The target is a carbon-nitrogen hydrolase family protein from Bacillaceae, possibly just one domain of it. The site spans several helices and nearby loops, mixing nonpolar and polar side chains.

Target sequence: MVVEHLLLQEKNSITIALAQISVIDGDIISNIKKHCDVIETTGKNNGDFVIFPELSLTGYELDRANQLAFSIKDERLIDIQNCCINNKVNAVVGAPVRLGKDLFICSLIFFKDGTFELYIKHFLHPGEEHYFIPGDLNPKVIEKNEIFSFAICADSSSPIHSSNAYYINTSVYITSALLSTNGYENDTMVLQHTAKYYNMTVLMANYCGETGGYKAAGGSCAWNSKGKLIGKMAPNTEGLLIIECTDTREWLLNKIIAF

Starting 85-residue minibinder: MKLPEELKNEEIKKLLREALEKVRKTDDIDEMVDAMFEFKKKVKDKYDPDEVFVATHFLLFTAEKMSPDPQKLFWKFKEKLYEEQ

A model of the two together, with the target as the first chain:
């Protein structure tokens, strides 16, 4: 599935924020408010896109996923959709989603024009398969001459997943994750090499703090297509890591905003 | 089988071919994982990290394509890597 957003008379540069946040497990109302605040801050800093961690609307809640799950037309999502429109920001937001009788771990991709796309996690972590179904949808998003594709956590470590991103001409490979302190170094080393091997810019948005009984490593970061680190958040800082692709297609750290 | 052209080191290519042969000869996920992990042990800290990544990536890609359960294969291999760190 391919989504194109044609932009007329705009700069070719693109600015992307990685949102490193903590959330309140199970408190959807508070988490939606926090997401809207982050989207607004992204817009005030000229961000075109903001990427949130895995399952960011609910926290990492497997046992309660059935009760917490969103439908596609869930009224609770309207505030996020309006926030994206009003602030002219696209947002990648994590949520458990019900489609029919089945539950999926999803990235909800809200566009500033009011449209919406869904990415479904392909590689479920052990334990997740008791609650969720793996997906096989791979939306392709084009924004300001960059081709985006998406991953959730372990997806980006699978060669089948990253090779597919390459074959559909991905230039920006986005991972929304919960990376714990135990696995952080290995997983980010794989992401770095993936960026270099496939000549893709790779972005990873992680939590800080605790969710679902896991201590998140923080360290949200990005690598350019040569495997060079563009920027990295401190482990315990809530905030935005803001990167920019210039008109000459160089990826640079723009700024870090601590909350 | 044609190995990735990025691999220049003949010993890595030899080890990779041996691991690929083991993976191709079985449908048993644990045997596939053992073959891949044995490869990782043999190349640990001995070679150019870029080439080790390429070889490991190709080996896991091949195993996932051939496996009756790529999800289970992937996670068993990843768990073994974490245990040995």

The binder meets the site mainly with its helices 3 and 4. All mutations are in the binder, and residues numbered above 100 belong to the target. Every structure and binding effect here comes from computer prediction, not experiment.

## Round 1: Leu60 and Phe61

What follows from p.Leu60Gln and p.Phe61Asp, where both original residues rest on the target's Pro159 and Phe61 also covers Ile160?

Predicted binding is reduced, and the starting design stays. Both new residues reach Pro159, but Asp61 misses Ile160. Polar groups probably suit this nonpolar patch poorly.

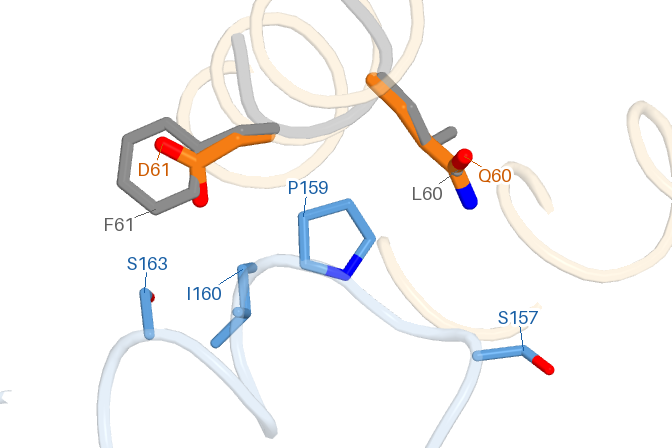
Close-up of p.Phe61Asp and p.Leu60Gln near Pro159 and Ile160, with old side chains gray, new ones orange and target residues blue. Dashes in these pictures mark polar contacts in a single prediction; the text goes by what most predictions agree on, which may be fewer bonds.

## Round 2: Pro49, His57, Leu60 and Lys78

Pro49 grazes the target's His193, Leu60 meets Pro159, and Lys78 forms a salt bridge with Asp187. His57 lies against Pro159, Tyr197 and Tyr198, hydrogen-bonding to the last. How do p.Pro49Val, p.His57Phe, p.Leu60Tyr and p.Lys78Tyr fare?

Computed binding goes down sharply, with no reliable placement of the binder. Phenylalanine cannot make histidine's hydrogen bond and tyrosine lacks lysine's charge, so either could contribute.

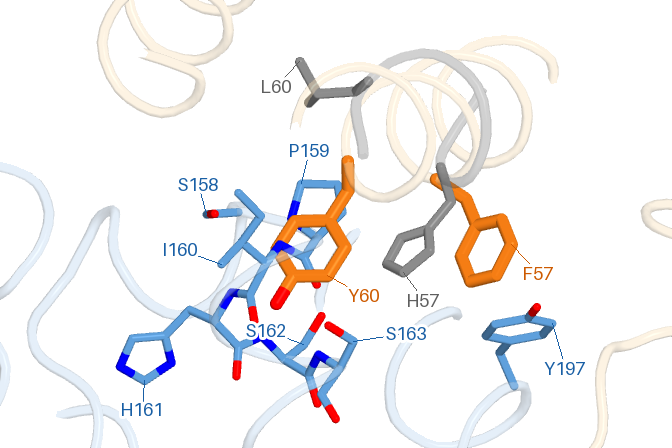
p.His57Phe and p.Leu60Tyr, overlaid on the earlier pose near the target's Pro159, Ile160 and Tyr197.

## Round 3: Phe53 and Phe61

Phe53 sits against the target's Val190, His193 and Tyr197, and Phe61 against Pro159 and Ile160. What do p.Phe53Met and p.Phe61Met do?

Predicted binding is greatly reduced, and the binder's position becomes uncertain. Methionine is nonpolar too, so one or both positions may need a ring's broad, rigid face.

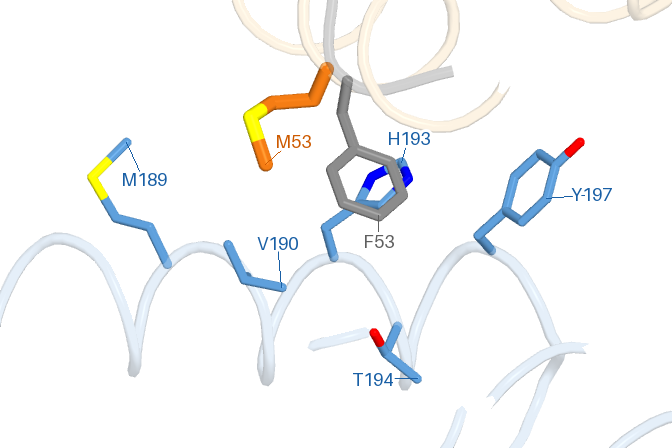
p.Phe53Met beside the target's Val190, His193 and Tyr197.

## Round 4: Pro49, Asp50, Glu64 and Phe74

Pro49 brushes the target's His193, and Asp50 pairs with Lys196. Glu64 hydrogen-bonds to Ser158 and the Ile160 backbone, while Phe74 contacts Phe123, Ala154, Ser157 and Ser158. What comes of p.Pro49Ile, p.Asp50Glu, p.Glu64Leu and p.Phe74Leu?

Computed binding goes far down, leaving no trustworthy complex. Leucine cannot replace Glu64's hydrogen bonds, which is one possible cause among several.

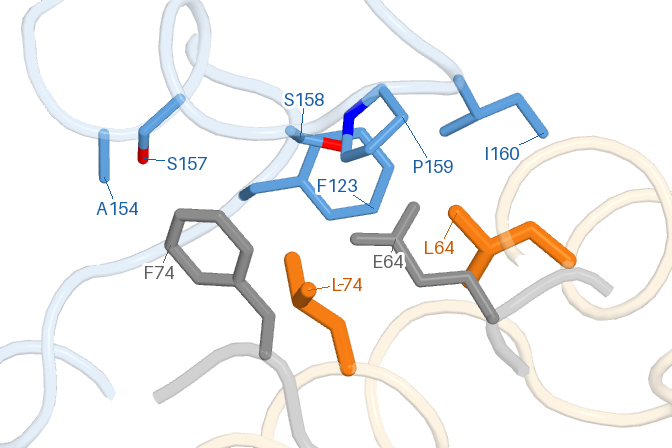
p.Phe74Leu and p.Glu64Leu near the target's Phe123, Ser158 and Ile160.

## Round 5: Glu64, Phe74, Glu79 and Tyr82

Glu64 and Phe74 both touch the target's Ser158, Glu79 skims Pro126, and Tyr82 rests on Asn186 and hydrogen-bonds to Asp187. What about p.Glu64Gly, p.Phe74Met, p.Glu79Val and p.Tyr82Val?

Predicted binding is much reduced, and no dependable pose emerges. The hydrogen-bonding groups at 64 and 82 are both removed, and glycine may also loosen helix 3.

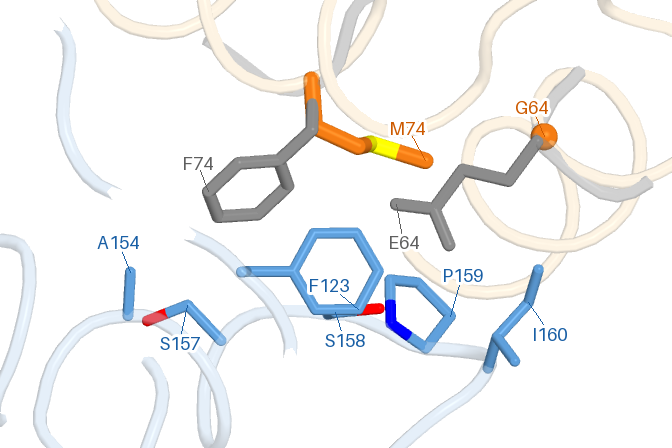
p.Phe74Met and p.Glu64Gly, overlaid on the earlier pose near the target's Phe123, Ser158 and Ile160.

## Round 6: Asp50 and Phe74

What happens with p.Asp50Thr, at the salt bridge to the target's Lys196, and p.Phe74Tyr, at the ring facing Phe123, Ala154, Ser157 and Ser158?

Computed binding goes down steeply, and the docking is unclear. Threonine has no charge to offer Lys196, and tyrosine's added hydroxyl may crowd the target.

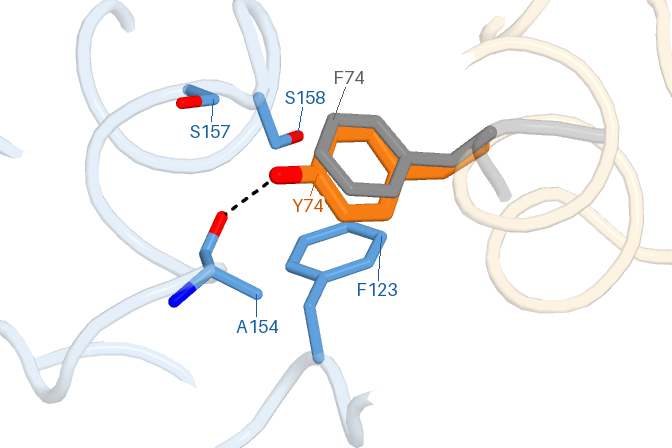
p.Phe74Tyr among the target's Phe123, Ala154, Ser157 and Ser158.

## Round 7: Pro70 and Gln85

Pro70 only brushes the target's Phe123, and Gln85, at the binder's end, has no consistent partner. How do p.Pro70Leu and p.Gln85Met turn out?

Predicted binding is heavily reduced, and the binder cannot be placed with confidence. Such sparse contacts do not explain the drop.

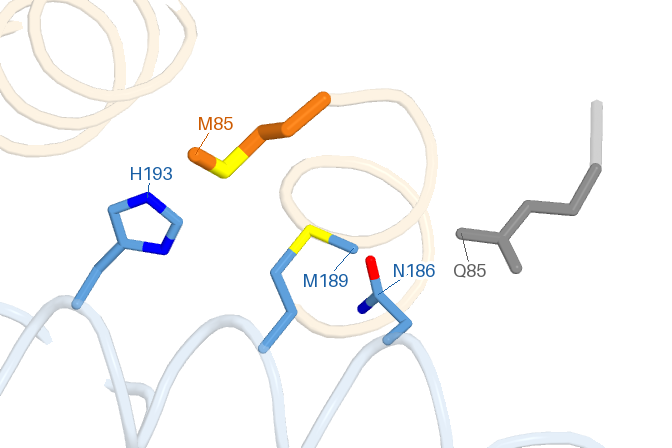
p.Gln85Met, overlaid on the earlier pose near the target's Asn186, Met189 and His193.

## Round 8: His57 and Gln85

His57 contacts the target's Pro159, Tyr197 and Tyr198, while Gln85 holds nothing steadily. What is the effect of p.His57Val and p.Gln85Ser?

Computed binding goes down a long way, without a credible pose. Valine, like phenylalanine earlier, cannot hydrogen-bond to Tyr198, which suggests that histidine's polar ring matters. Neither substitution is tested alone, however.

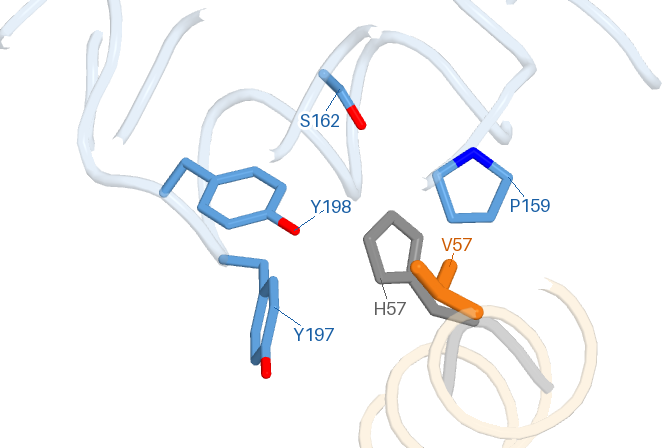
p.His57Val, overlaid on the earlier pose near the target's Pro159, Tyr197 and Tyr198.

## Round 9: Gln71 and Glu79

Gln71 lies on the target's Phe123 and hydrogen-bonds to the backbone of His122 and Leu124, while Glu79 grazes Pro126. Where do p.Gln71Asn and p.Glu79Gln lead?

Predicted binding is improved, and both mutations are carried forward. Asn71 keeps the Phe123 contact and the Leu124 bond but loses His122. Gln79 has no regular partner, and the binder's Tyr82 leaves Asn186. These losses do not explain the gain, though the shorter amide may be easier to hold in place.

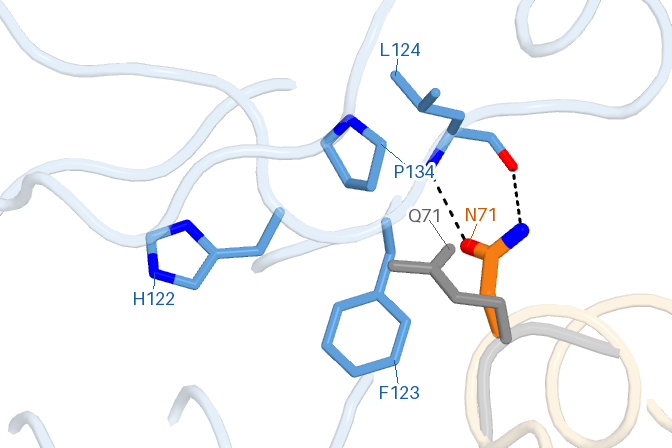
p.Gln71Asn beside the target's His122, Phe123 and Leu124.

## Round 10: Pro70 and Phe74

Pro70 skims the target's Phe123, and Phe74 spans Phe123, Ala154, Ser157 and Ser158. What do p.Pro70Lys and p.Phe74Val bring?

Computed binding goes up, making this the best design so far. Lys70 rests on Phe123, now Val74's only partner. The binder's Glu64 gains packing against Ser158, and Lys78 gains packing and a hydrogen bond with Ser157. Compact valine may leave these neighbors room that leucine, methionine and tyrosine would not, but the credit belongs to the pair of mutations.

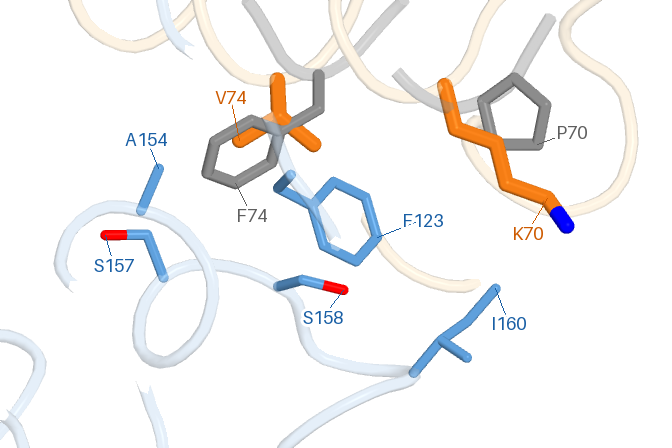
p.Phe74Val and p.Pro70Lys near the target's Phe123, Ser157 and Ser158.

## Round 11: Phe53, Leu60, Glu64 and Lys78

Phe53 covers the target's Val190, His193, Thr194 and Tyr197, and Leu60 meets Pro159. Glu64 bonds to Ser158 and Ile160, and Lys78 to Ser157 and Asp187. How do p.Phe53Leu, p.Leu60Phe, p.Glu64Trp and p.Lys78Asp compare?

Against the best design so far, predicted binding is sharply reduced, and the pose is unresolved. Asp78 would likely repel Asp187, and Trp64 cannot accept hydrogen bonds as glutamate does, but no single mutation can be blamed.

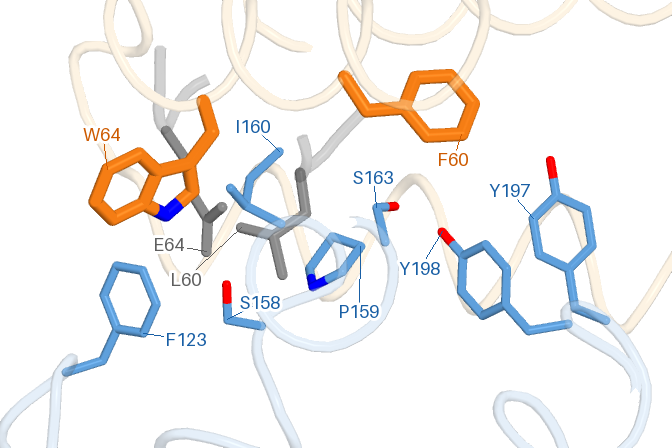
p.Glu64Trp and p.Leu60Phe near the target's Ser158, Pro159 and Ile160.

## Round 12: Glu6 and Glu64

Glu6, in a binder loop, leans on the target's Tyr197, and Glu64 hydrogen-bonds to Ser158 and Ile160. What results from p.Glu6His and p.Glu64Asp?

Computed binding goes far down, with no convincing arrangement. Aspartate keeps the charge but is one carbon shorter, so reach may matter at 64. His6 could also be responsible.

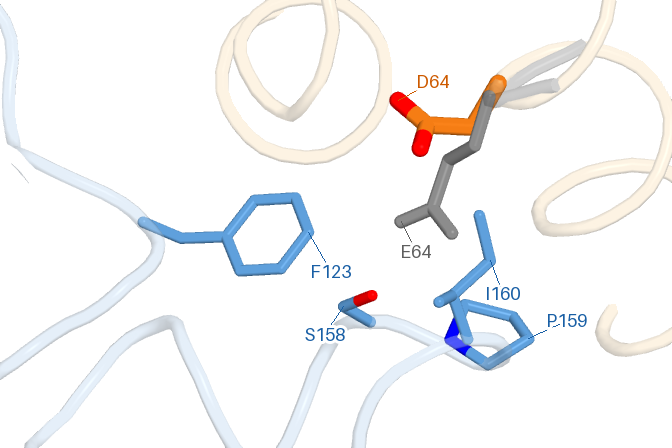
p.Glu64Asp, overlaid on the earlier pose near the target's Ser158, Pro159 and Ile160.

## Round 13: Glu6, Lys70, Asn71 and Tyr82

Glu6 touches the target's Tyr197, Lys70 touches Phe123, and Asn71 touches Phe123 and Leu124. Tyr82 now lies along Gly183, Asn186 and Asp187, hydrogen-bonding to the last. What follows from p.Glu6Trp, p.Lys70Phe, p.Asn71Arg and p.Tyr82Glu?

Predicted binding is greatly reduced, and the binder's location is in doubt. Glu82 would bring negative charge beside Asp187, and the larger residues may crowd the Phe123 loop.

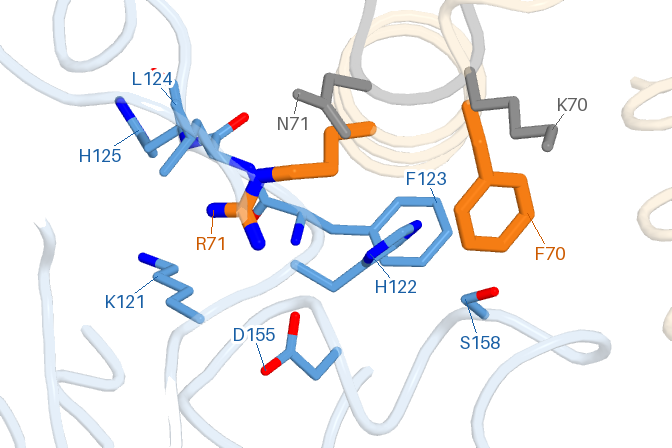
p.Asn71Arg and p.Lys70Phe, overlaid on the earlier pose near the target's His122, Phe123 and Leu124.

## Round 14: Pro49, Phe61, Glu64 and Trp75

Pro49 grazes the target's His193, while Phe61 and Glu64 share Ile160. Trp75 contacts Leu124, His125, Pro126, Cys153 and Ala154, and hydrogen-bonds to the Leu124 backbone. What do p.Pro49Leu, p.Phe61Leu, p.Glu64Phe and p.Trp75Tyr do?

Computed binding goes down steeply, and the binder docks differently. Leu49 meets Met189, Leu61 meets Tyr166 and Tyr198, and Phe64 lies against Ile160, Ser163, Asn164 and Tyr167. Tyr75 finds no lasting partner. The original side chains at 64 and 75 probably help fix the binder's orientation through their hydrogen bonds.

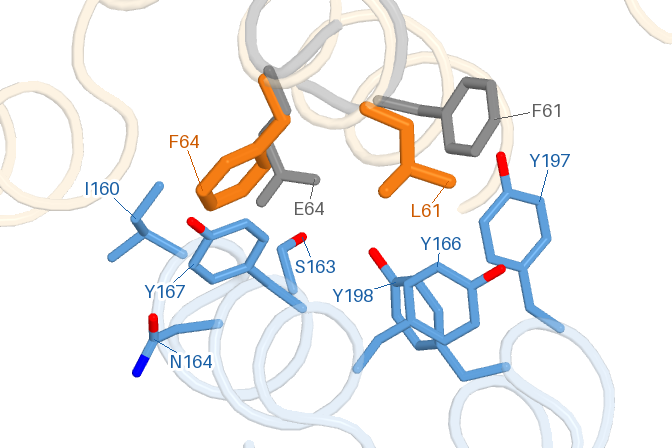
p.Glu64Phe and p.Phe61Leu near the target's Ile160, Tyr166 and Tyr167, with the old binder overlaid on the new pose.

## Round 15: Phe53, Glu64, Val74 and Leu81

Phe53 faces the target's helix around His193, Glu64 bonds to Ser158 and Ile160, Val74 touches Phe123, and Leu81 touches Asn186. What comes of p.Phe53Leu, p.Glu64Trp, p.Val74Trp and p.Leu81Asn?

Predicted binding is much reduced, with no reliable pose. The first two mutations recur from round 11, making them suspects, and Trp74 may be too bulky.

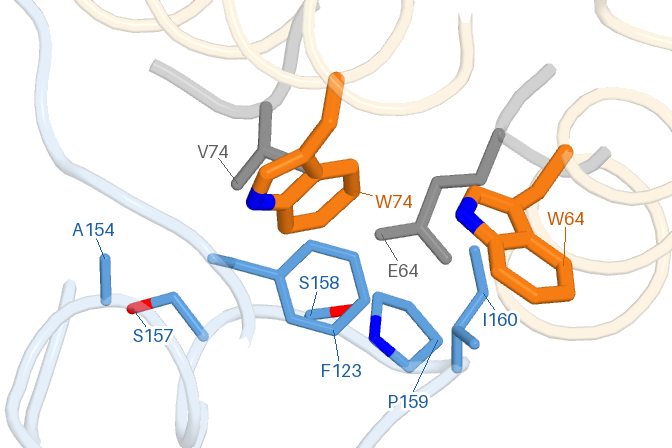
p.Glu64Trp and p.Val74Trp near the target's Phe123, Ser158 and Ile160.

## Round 16: Phe53, Phe61, Glu64 and Lys78

Phe53 and Phe61 cover the target's patches around Tyr197 and Pro159, while Glu64 bonds to Ser158 and Ile160, and Lys78 to Ser157 and Asp187. How do p.Phe53Trp, p.Phe61Val, p.Glu64Gln and p.Lys78Pro fare?

Computed binding goes down sharply, and the placement is uncertain. Proline cannot form the salt bridge and may kink helix 4, obscuring the other mutations' effects.

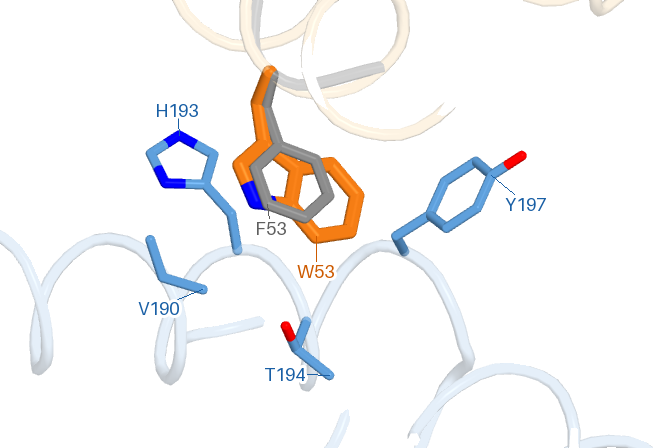
p.Phe53Trp, overlaid on the earlier pose near the target's Val190, His193, Thr194 and Tyr197.

## Round 17: Phe37, Lys41, Leu60 and Lys65

Phe37 and Lys41, on binder helix 2, make no consistent target contact. Leu60 meets the target's Pro159, and Lys65 now only skims Ile160. What about p.Phe37Met, p.Lys41Arg, p.Leu60Phe and p.Lys65Leu?

Predicted binding is improved, and all four are kept. Phe60 rests on Pro159 and Leu65 on Ile160, while Met37 and Arg41 still lack steady partners. The binder's Lys70 moves from Phe123 to Ile160, and Lys78 adds Ala154. Fuller nonpolar cover of Pro159 and Ile160 is a plausible reason, though no mutation is isolated. Phe60 also appears in round 11, so that drop probably stems from its companions.

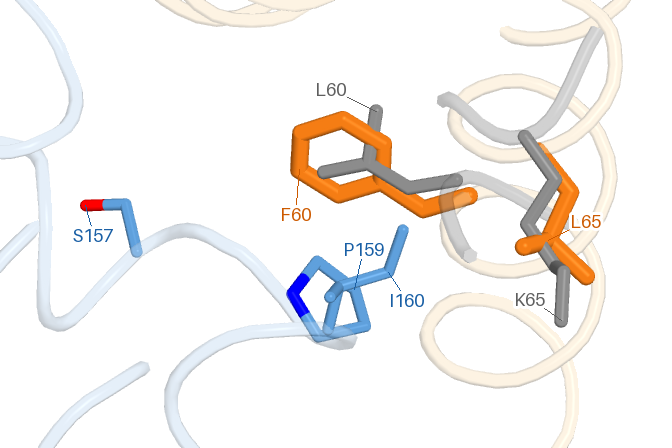
p.Leu60Phe and p.Lys65Leu near the target's Ser157, Pro159 and Ile160.

## What the target wants

The best design overall combines rounds 9, 10 and 17. Its predicted binding is greatly improved over the start, and its interface is modelled with confidence.

Final sequence: MKLPEELKNEEIKKLLREALEKVRKTDDIDEMVDAMMEFKRKVKDKYDPDEVFVATHFLFFTAELMSPDKNKLVWKFKQKLYEEQ

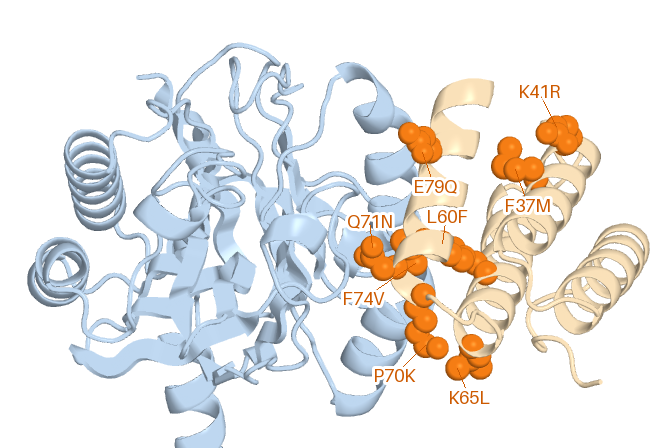
The final complex, with the target pale blue, the binder pale orange and side chains that differ from the start as orange spheres.

On binder helix 3, the predictions favor nonpolar Phe60, Phe61 and Leu65 over the target's Pro159 and Ile160, and the ring of Phe53 against Val190, His193 and Tyr197. Polar partners sit among them: acidic Asp50 for Lys196, His57 for Tyr198, and the long carboxylate side chain of Glu64 for Ser158 and the Ile160 backbone.

On helix 4, they favor Lys70 beside Ile160, compact Asn71 and Val74 against Phe123, and the large ring of Trp75 along the Leu124 loop. Positively charged Lys78 serves Ser157 and Asp187, and Tyr82 adds another hydrogen bond to Asp187.

The predictions argue against replacing Glu64, Phe53, His57 or Trp75, putting acidic residues near the target's Asp187 or Ile160, adding bulk at 74, or placing proline within helix 4. Because every round changes several residues, these preferences remain inferences from combinations.